Side-chain changes in a minibinder against antibiotic biosynthesis monooxygenase

The target is antibiotic biosynthesis monooxygenase from an Actinomycetes bacterium.

Target sequence: MSPPMIIIAGTISFDPAKREALETGFAAMQAETLQEAGCGSYEIYNSRTEAGTVLIFEKWESEEALAAHMVSPHMAAFGGVMGAIGITGIDINKYSGATEGPLR

Starting binder sequence: SLRIVEILVRISPEGEPEILEVKPPDAPESLLERVEEMIRDLLKKYPPSQFVFVVIPFTFEGNPAKALIMLIPKPDGTVQAEVRVVIEEN

Predicted complex (target, then binder):
């Protein structure tokens, strides 16, 4: 039985030439984030059709867990990476109250 | 425990912030004024066409707090500021 989950999902756009820098910075953030209490999933996925776009997908067990993550030192460090890259677009949303279960 | 305040701000092309939404709506005015000051400081440091993503530690009413501020440039020349304040209360 799964408790209600908070899902964070959306896109980050950037110069495709900066992909390696983004992925390296994200990997560092992800390594810390996956150790946080209440983190269920934390990953980015490359768009198949837009070279400079990734989908970020996160699962959080509570608003308190998400809040602690959002002001963490590794979040601040990743913010620096995104600033240095010069992110060109961001469209990330929070979906609250989700009940996780099999598709059927 | 953590107290969470979410603030949505639109910055005009001239650099004037306008608070569009506050959750919870009864957040203290002094907090909103502090957040506007932080945004104005960031706008002095970074051009309005630049994505900005920062965590700023501060103290609010004697409690440690942090503000996550994203400044998101929009095609129409405005900037959207998405702010999440986390306050550590006893």
């Amino acid at each position: 039985m799964s408790p209600p989950m908070i899902i964070i999902a959306g896109t980050i756009s950037f110069d495709p030439a900066k992909r390696e820098a983004l992925e390296t910075g994200f990997a560092a953030m992800q390594a810390e984030t996956l150790q946080e209490a209440g983190c269920g999933s934390y990953e980015i996925y490359n768009s198949r059709t837009e070279a400079g776009t990734v989908l970020i997908f996160e699962k959080w067990e509570s608003e308190e867990a998400l809040a602690a993550h959002m002001v963490s030192p590794h979040m601040a460090a990743f913010g620096g990476v995104m600033g240095a890259i010069g992110i060109t677009g961001i469209d990330i949303n929070k979906y609250s109250g989700a009940t996780e279960g099999p598709l059927r | 425990s953590l107290r969470i305040v979410e603030i949505l701000v639109r910055i005009s092309p001239e650099g004037e912030p306008e608070i569009l939404e506050v959750k919870p709506p009864d957040a203290p005015e002094s907090l909103l004024e502090r957040v506007e000051e932080m945004i104005r400081d960031l706008l002095k440091k970074y051009p309005p066409s630049q994505f900005v993503f920062v965590v700023i530690p501060f103290t609010f009413e004697g409690n440690p707090a942090k503000a996550l501020i994203m400044l998101i440039p929009k095609p129409d020349g405005t900037v959207q500021a998405e702010v999440r304040v986390v306050i550590e209360e006893n």

All structures and outcomes here are computed predictions, untested by experiment.

Problem. The starting binder, our initial working design, changes phenylalanine 53 to histidine and valine 86 to tryptophan. On strand 3, Phe53 contacts target Met75, Gly79 and Met82; on strand 5, Val86 meets target Ala67 and Val71. Is predicted binding tighter or looser?

Solution. Looser, as modelled. The candidate cannot be placed reliably on the target. Added polarity, added bulk or both may be responsible.

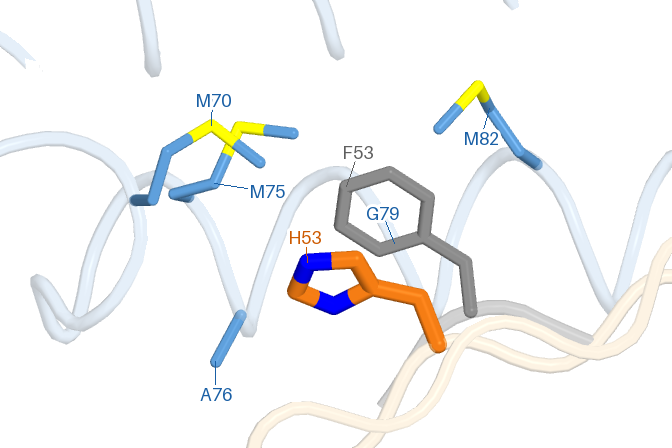
Phenylalanine 53 to histidine near target Met75, Gly79 and Met82, with the old side chain gray, the new one orange and target residues blue. Dashes in these pictures mark polar contacts in a single prediction; only those that persist from model to model count as bonds in the text.

Problem. On strand 1, Leu2 grazes target Glu64 and Ala68. How does changing leucine 2 to tyrosine fare against the working design?

Solution. It is predicted to fare worse. No dependable binding arrangement emerges, so contacts cannot explain why.

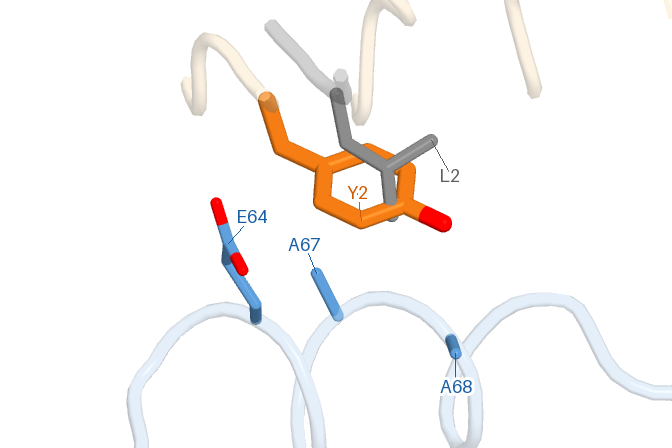
Leucine 2 to tyrosine near target Glu64, Ala67 and Ala68.

Problem. A candidate changes leucine 2 to methionine and leucine 68 to valine. Leu68, on strand 4, rests against target Met70. Does this undermine the working design?

Solution. No, it is predicted to build on it, and both changes carry forward. Met2 settles against target Glu64 and Ala68, while Val68 touches target Val71 as well as Met70. Flexible methionine and compact valine may each fit this helix better.

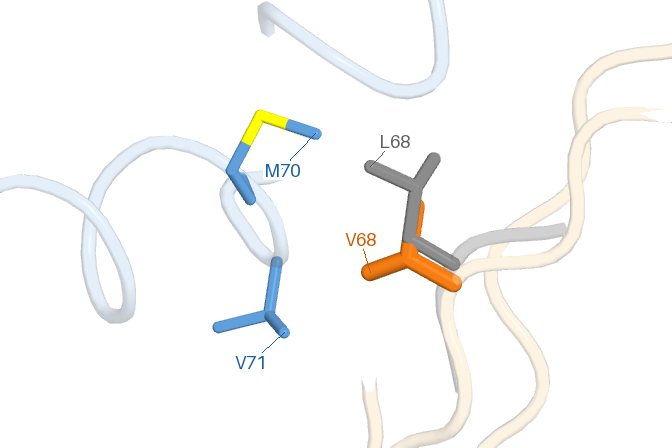
Leucine 68 to valine beside target Met70 and Val71.

Problem. On strand 1, Met2 contacts target Glu64 and Ala68, and Ile4 contacts target Glu63 and Ala67. Is binding lost on changing methionine 2 to lysine and isoleucine 4 to tyrosine?

Solution. Yes, predicted binding declines. Lys2 makes no lasting contact, Tyr4 meets target Ala67 and Ala68, and the binder shifts. Target Lys94 loses its salt bridge to binder Glu6 and now lies near binder Lys23 instead of Arg84, while Val68 leaves target Met70. This displacement probably contributes.

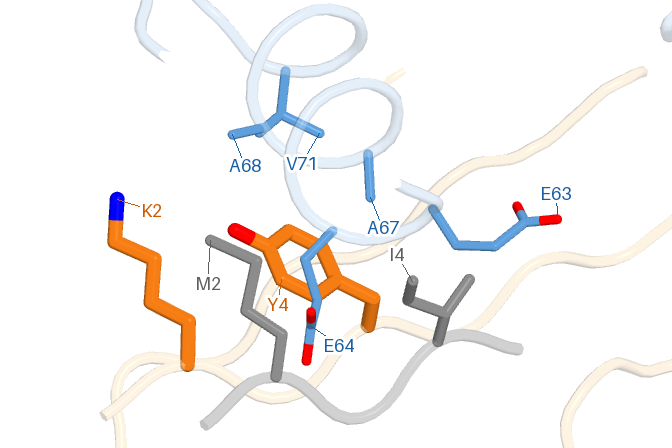
Methionine 2 to lysine and isoleucine 4 to tyrosine near target Glu63, Glu64, Ala67 and Ala68.

Problem. In a binder loop, Phe51 nestles against target Met82, Ile87 and Ile90. Does changing phenylalanine 51 to tyrosine make a tighter or looser binder?

Solution. Far looser, by prediction. Tyr51 leaves target Met82 and lies along target Ile87 through Ile90. Binder Val68 and Ile72 lose target Val71 and Ile90, respectively. The added hydroxyl seems poorly suited to this greasy patch.

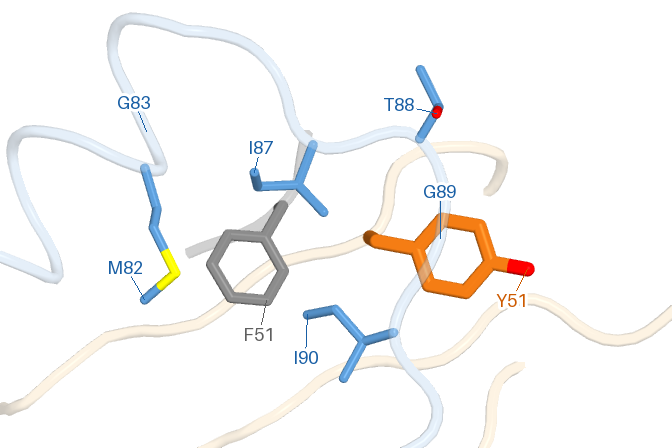
Phenylalanine 51 to tyrosine near target Met82 and Ile87 through Ile90.

Problem. On strand 5, Arg84 touches target Met70 and sits near the similarly positive target Lys94. How does changing arginine 84 to leucine fare?

Solution. It is predicted to fare far better, and it joins the working design. Leu84 still touches target Met70. The likely benefit is removing charge repulsion while giving methionine a nonpolar partner.

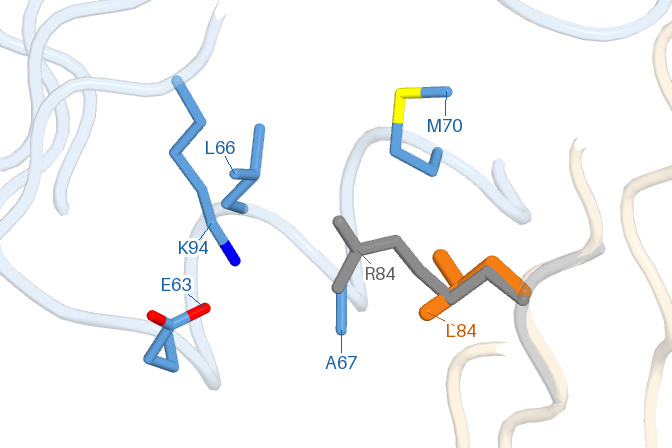
Arginine 84 to leucine near target Ala67, Met70 and Lys94.

Problem. A candidate changes tyrosine 46 to lysine and valine 68 to leucine. Loop residue Tyr46 has no persistent target contact; Val68 meets target Met70 and Val71. Does this undermine the working design?

Solution. Yes, predicted binding suffers. Leu68 misses target Val71, and Phe53 loses target Met70. This suggests a smaller residue suits binder position 68, although Lys46 could also matter.

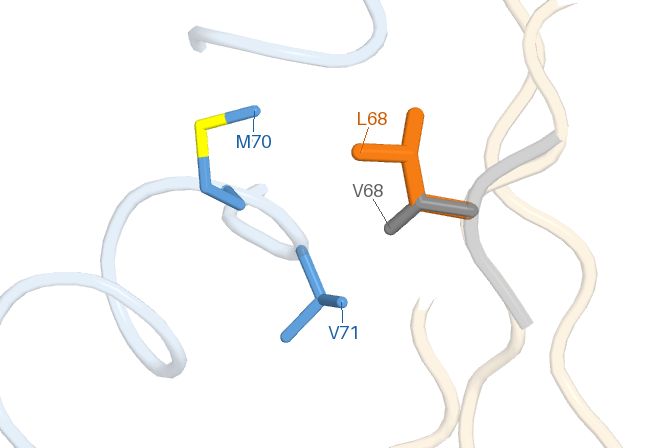
Valine 68 to leucine beside target Met70 and Val71.

Problem. Ile4 contacts target Glu63 and Ala67, while Phe53 spans target Met70, Met75, Gly79 and Met82. Is binding lost on changing isoleucine 4 to phenylalanine and phenylalanine 53 to lysine?

Solution. Yes, predicted binding falls sharply, and the binder's placement becomes uncertain. Phe4 may crowd the helix, or Lys53 may cover the methionines poorly.

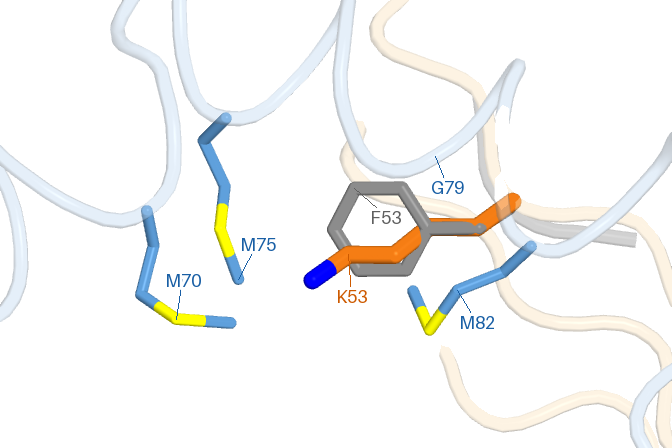
Phenylalanine 53 to lysine among target Met70, Met75, Gly79 and Met82.

Problem. A candidate changes phenylalanine 51 to methionine and leucine 84 to phenylalanine. Phe51 touches target Met82, Ile87 and Ile90; Leu84 touches target Met70. Is binding tighter or looser?

Solution. Much looser, as computed. Met51 retains only target Ile87, while Phe84 meets target Ala67 and Met70. Binder Met2 and Phe53 lose target Glu64 and Met70, respectively. Reduced coverage at position 51 is a plausible cause, though neither change is isolated.

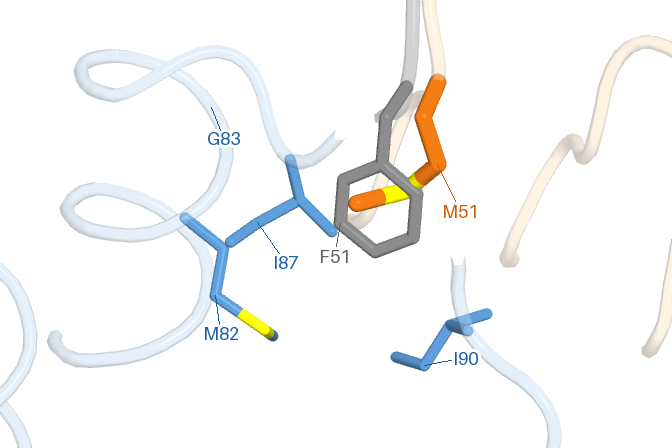
Phenylalanine 51 to methionine near target Met82, Ile87 and Ile90.

Problem. On strand 1, Glu6 forms a salt bridge with target Lys94 but lies near target Glu63; Phe51 covers its hydrophobic patch. How does changing glutamate 6 to aspartate and phenylalanine 51 to asparagine fare?

Solution. Far worse, in the prediction. The shorter Asp6 loses the bridge. Asn51 touches target Ile87 and Ile90 and hydrogen-bonds to the target backbone at Ile87 and Thr88, but misses Met82. Binder Met2 and Ile72 also lose contacts. The new hydrogen bonds apparently cannot repay these losses.

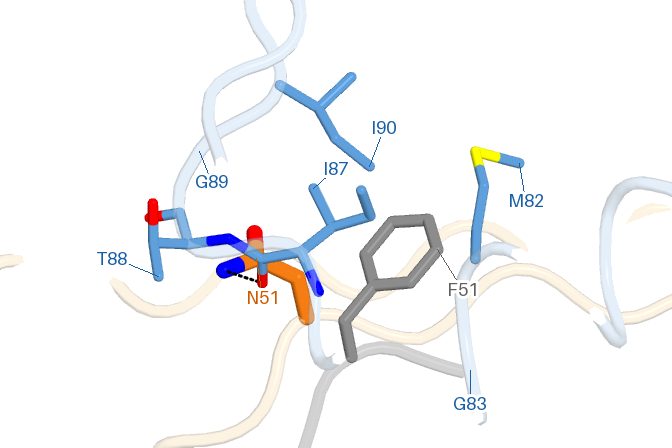
Phenylalanine 51 to asparagine near target Met82, Ile87, Thr88 and Ile90.

Problem. A candidate changes phenylalanine 53 to tyrosine and valine 68 to alanine. Phe53 spans target Met70, Met75, Gly79 and Met82; Val68 meets target Met70 and Val71. Does this undermine the working design?

Solution. No, predicted binding improves, and both changes are kept. Tyr53 gives up target Met82 but hydrogen-bonds to the backbone of target Met70. Ala68 only brushes its neighbors, and Ile4 gains target Glu64. The hydrogen bond, the extra room or both may help.

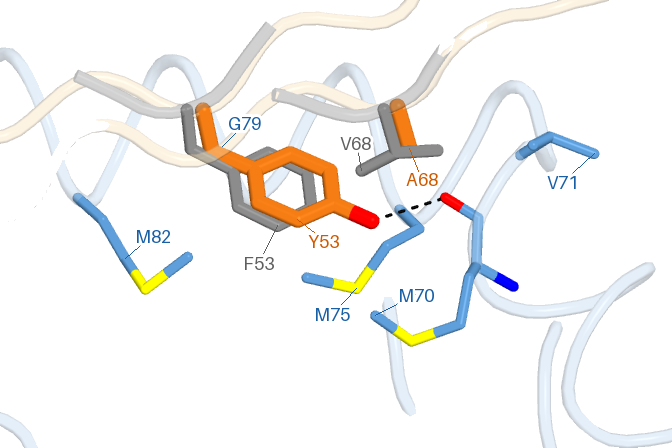
Phenylalanine 53 to tyrosine and valine 68 to alanine near target Met70, Val71 and Met75.

Problem. Tyr53 bonds to the target backbone, and its strand neighbor Val55 contacts target Val71 and Ala76. Is binding lost on changing tyrosine 53 to tryptophan and valine 55 to isoleucine?

Solution. Yes, modelled binding weakens. Trp53 reaches target Met82 but loses the hydrogen bond, while Ile55 keeps valine's partners. The larger pair may fit this helical surface less comfortably.

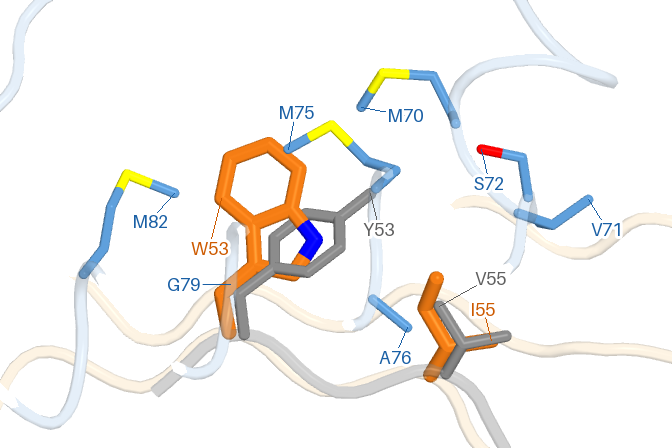
Tyrosine 53 to tryptophan and valine 55 to isoleucine near target Met70, Val71, Ala76 and Met82.

Problem. Leu84 now contacts target Ala67 and Met70, and Val86 contacts target Ala67 and Val71. Does changing leucine 84 to tyrosine and valine 86 to tryptophan tighten or loosen binding?

Solution. It loosens predicted binding greatly. Tyr84 retains only target Met70, while Trp86 adds target Glu64 and Ala68. Despite that wider reach, two large rings probably sit poorly between sheet and helix.

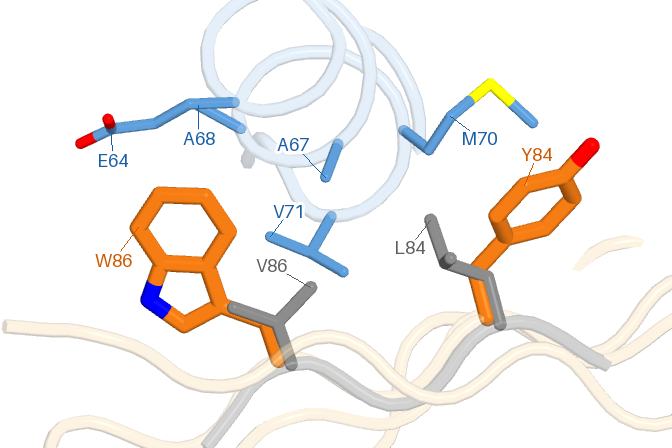
Leucine 84 to tyrosine and valine 86 to tryptophan near target Glu64, Ala67, Met70 and Val71.

Problem. Besides its hydrogen bond, Tyr53 leans on target Met70, Met75 and Gly79. How does changing tyrosine 53 to arginine fare?

Solution. About equally, by prediction, so tyrosine stays. Arg53 also bonds to the backbone of target Met70 and touches target Met75 and Met82. Its long stem and flat polar tip seem to substitute for tyrosine, so charge is not in itself prohibitive here.

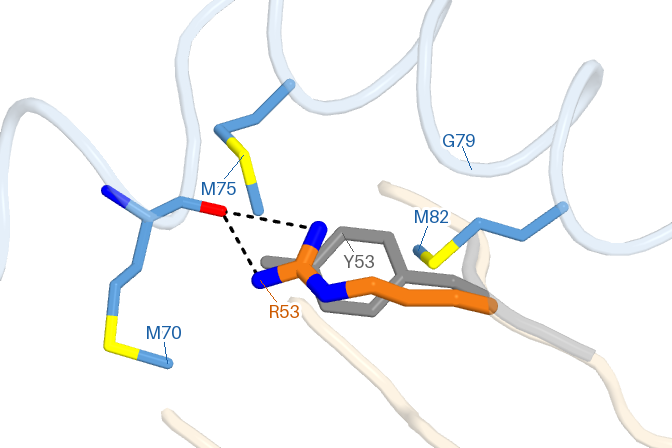
Tyrosine 53 to arginine among target Met70, Met75, Gly79 and Met82.

Problem. Met2 touches target Glu64, and Tyr53 bonds to target Met70. Does changing methionine 2 to proline and tyrosine 53 to glutamine undermine the working design?

Solution. Yes, it is predicted to. Pro2 holds no stable target contact, Gln53 bonds instead to the backbone of target Met75, and Leu84 loses target Met70. Proline may disturb the strand, or reduced contact with target Met70 may be the cost.

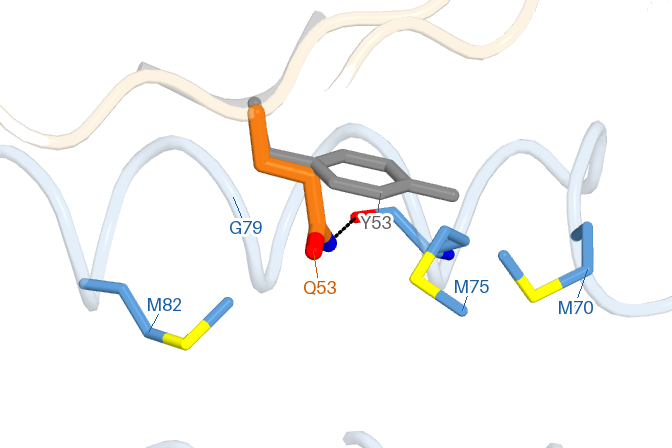
Tyrosine 53 to glutamine among target Met70, Met75, Gly79 and Met82.

Problem. Neither binder Pro17, on strand 2, nor Ile39, in helix 1, consistently touches the target. Is binding lost on changing proline 17 to leucine and isoleucine 39 to leucine?

Solution. No, predicted binding is preserved, probably because both leucines also stay clear of the interface. The working design is unchanged.

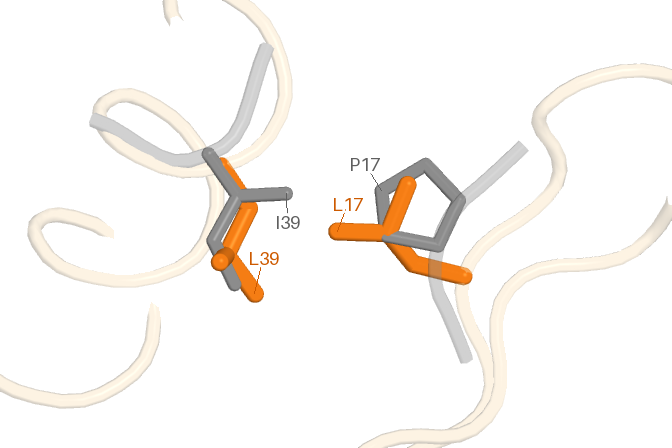
Proline 17 to leucine and isoleucine 39 to leucine, with no target residue near enough to draw.

Problem. A candidate changes leucine 43 to glutamine and tyrosine 53 to phenylalanine. Leu43 lies off the interface in helix 1; Tyr53 bonds to target Met70. Is binding tighter or looser?

Solution. Neither; predicted affinity roughly matches the working design, which stays. Gln43 remains off the interface, and Phe53 trades the hydrogen bond for contact with target Met82. The bond therefore looks dispensable, hinting that Ala68 contributes to the earlier gain.

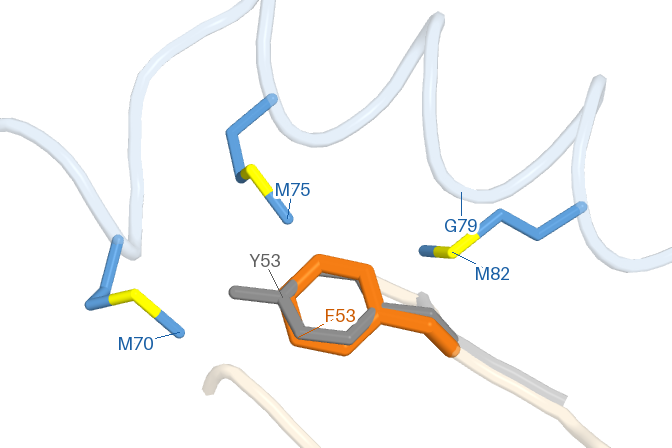
Tyrosine 53 to phenylalanine among target Met70, Met75, Gly79 and Met82.

Problem. On strand 4, Lys66 lies against target Val71, while on strand 5 Leu84 meets target Ala67 and Met70. How does changing lysine 66 to isoleucine and leucine 84 to phenylalanine fare?

Solution. It is predicted to fare worse. Ile66 keeps target Val71 and Ala68 gains firmer contact with it, but Phe84 loses target Ala67. A ring may fit less well than leucine, though the contacts do not settle the cause.

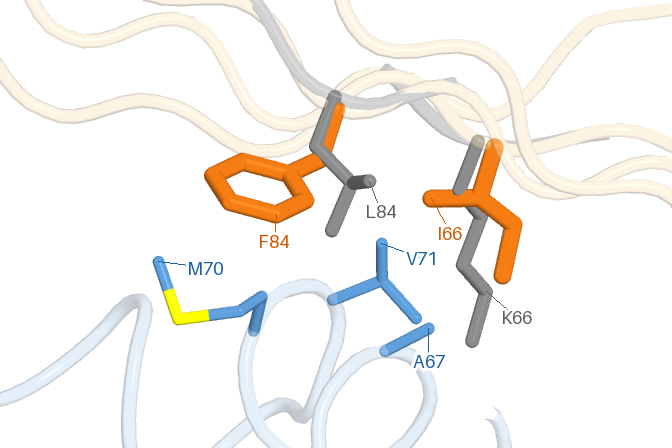
Lysine 66 to isoleucine and leucine 84 to phenylalanine near target Ala67, Met70 and Val71.

The best design overall carries Met2, Tyr53, Ala68 and Leu84. Its interface is confidently modelled, and it is predicted to bind far better than the start.

Final binder sequence: SMRIVEILVRISPEGEPEILEVKPPDAPESLLERVEEMIRDLLKKYPPSQFVYVVIPFTFEGNPAKAAIMLIPKPDGTVQAEVLVVIEEN

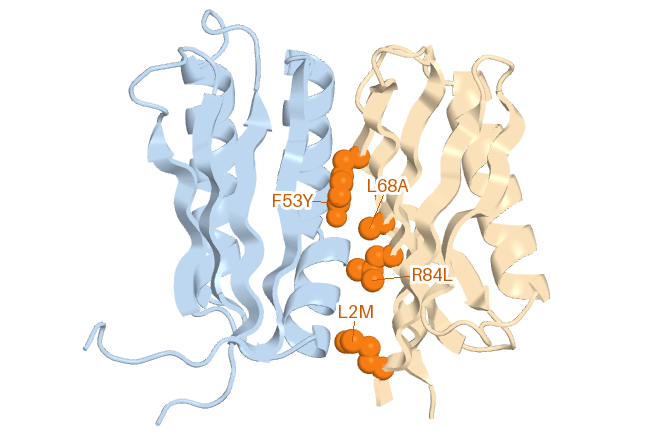
The whole final complex, with the target pale blue, the binder pale orange and side chains that differ from the start as orange spheres.

The predictions favor a mostly nonpolar binder sheet against the target's helices. The clearest preferences are leucine at binder position 84, which meets target Ala67 and Met70 without repelling target Lys94, and phenylalanine at 51, against target Met82, Ile87 and Ile90. Binder position 53 accepts tyrosine, phenylalanine or arginine across the target's methionines, and position 68 appears best kept small.

Along the target helix from Glu63 to Val71, the favored design uses Met2, Ile4, Val55, Lys66 and Val86. Binder Glu6 reaches target Lys94, and the binder's own Met70 and Ile72 rest on target Ile90. The predictions argue against arginine at binder position 84 and tyrosine at 51. Less certainly, they disfavor other replacements of Phe51, shortening Glu6, and aromatic rings at binder positions 2, 4, 84 and 86, where most of the evidence comes from paired changes.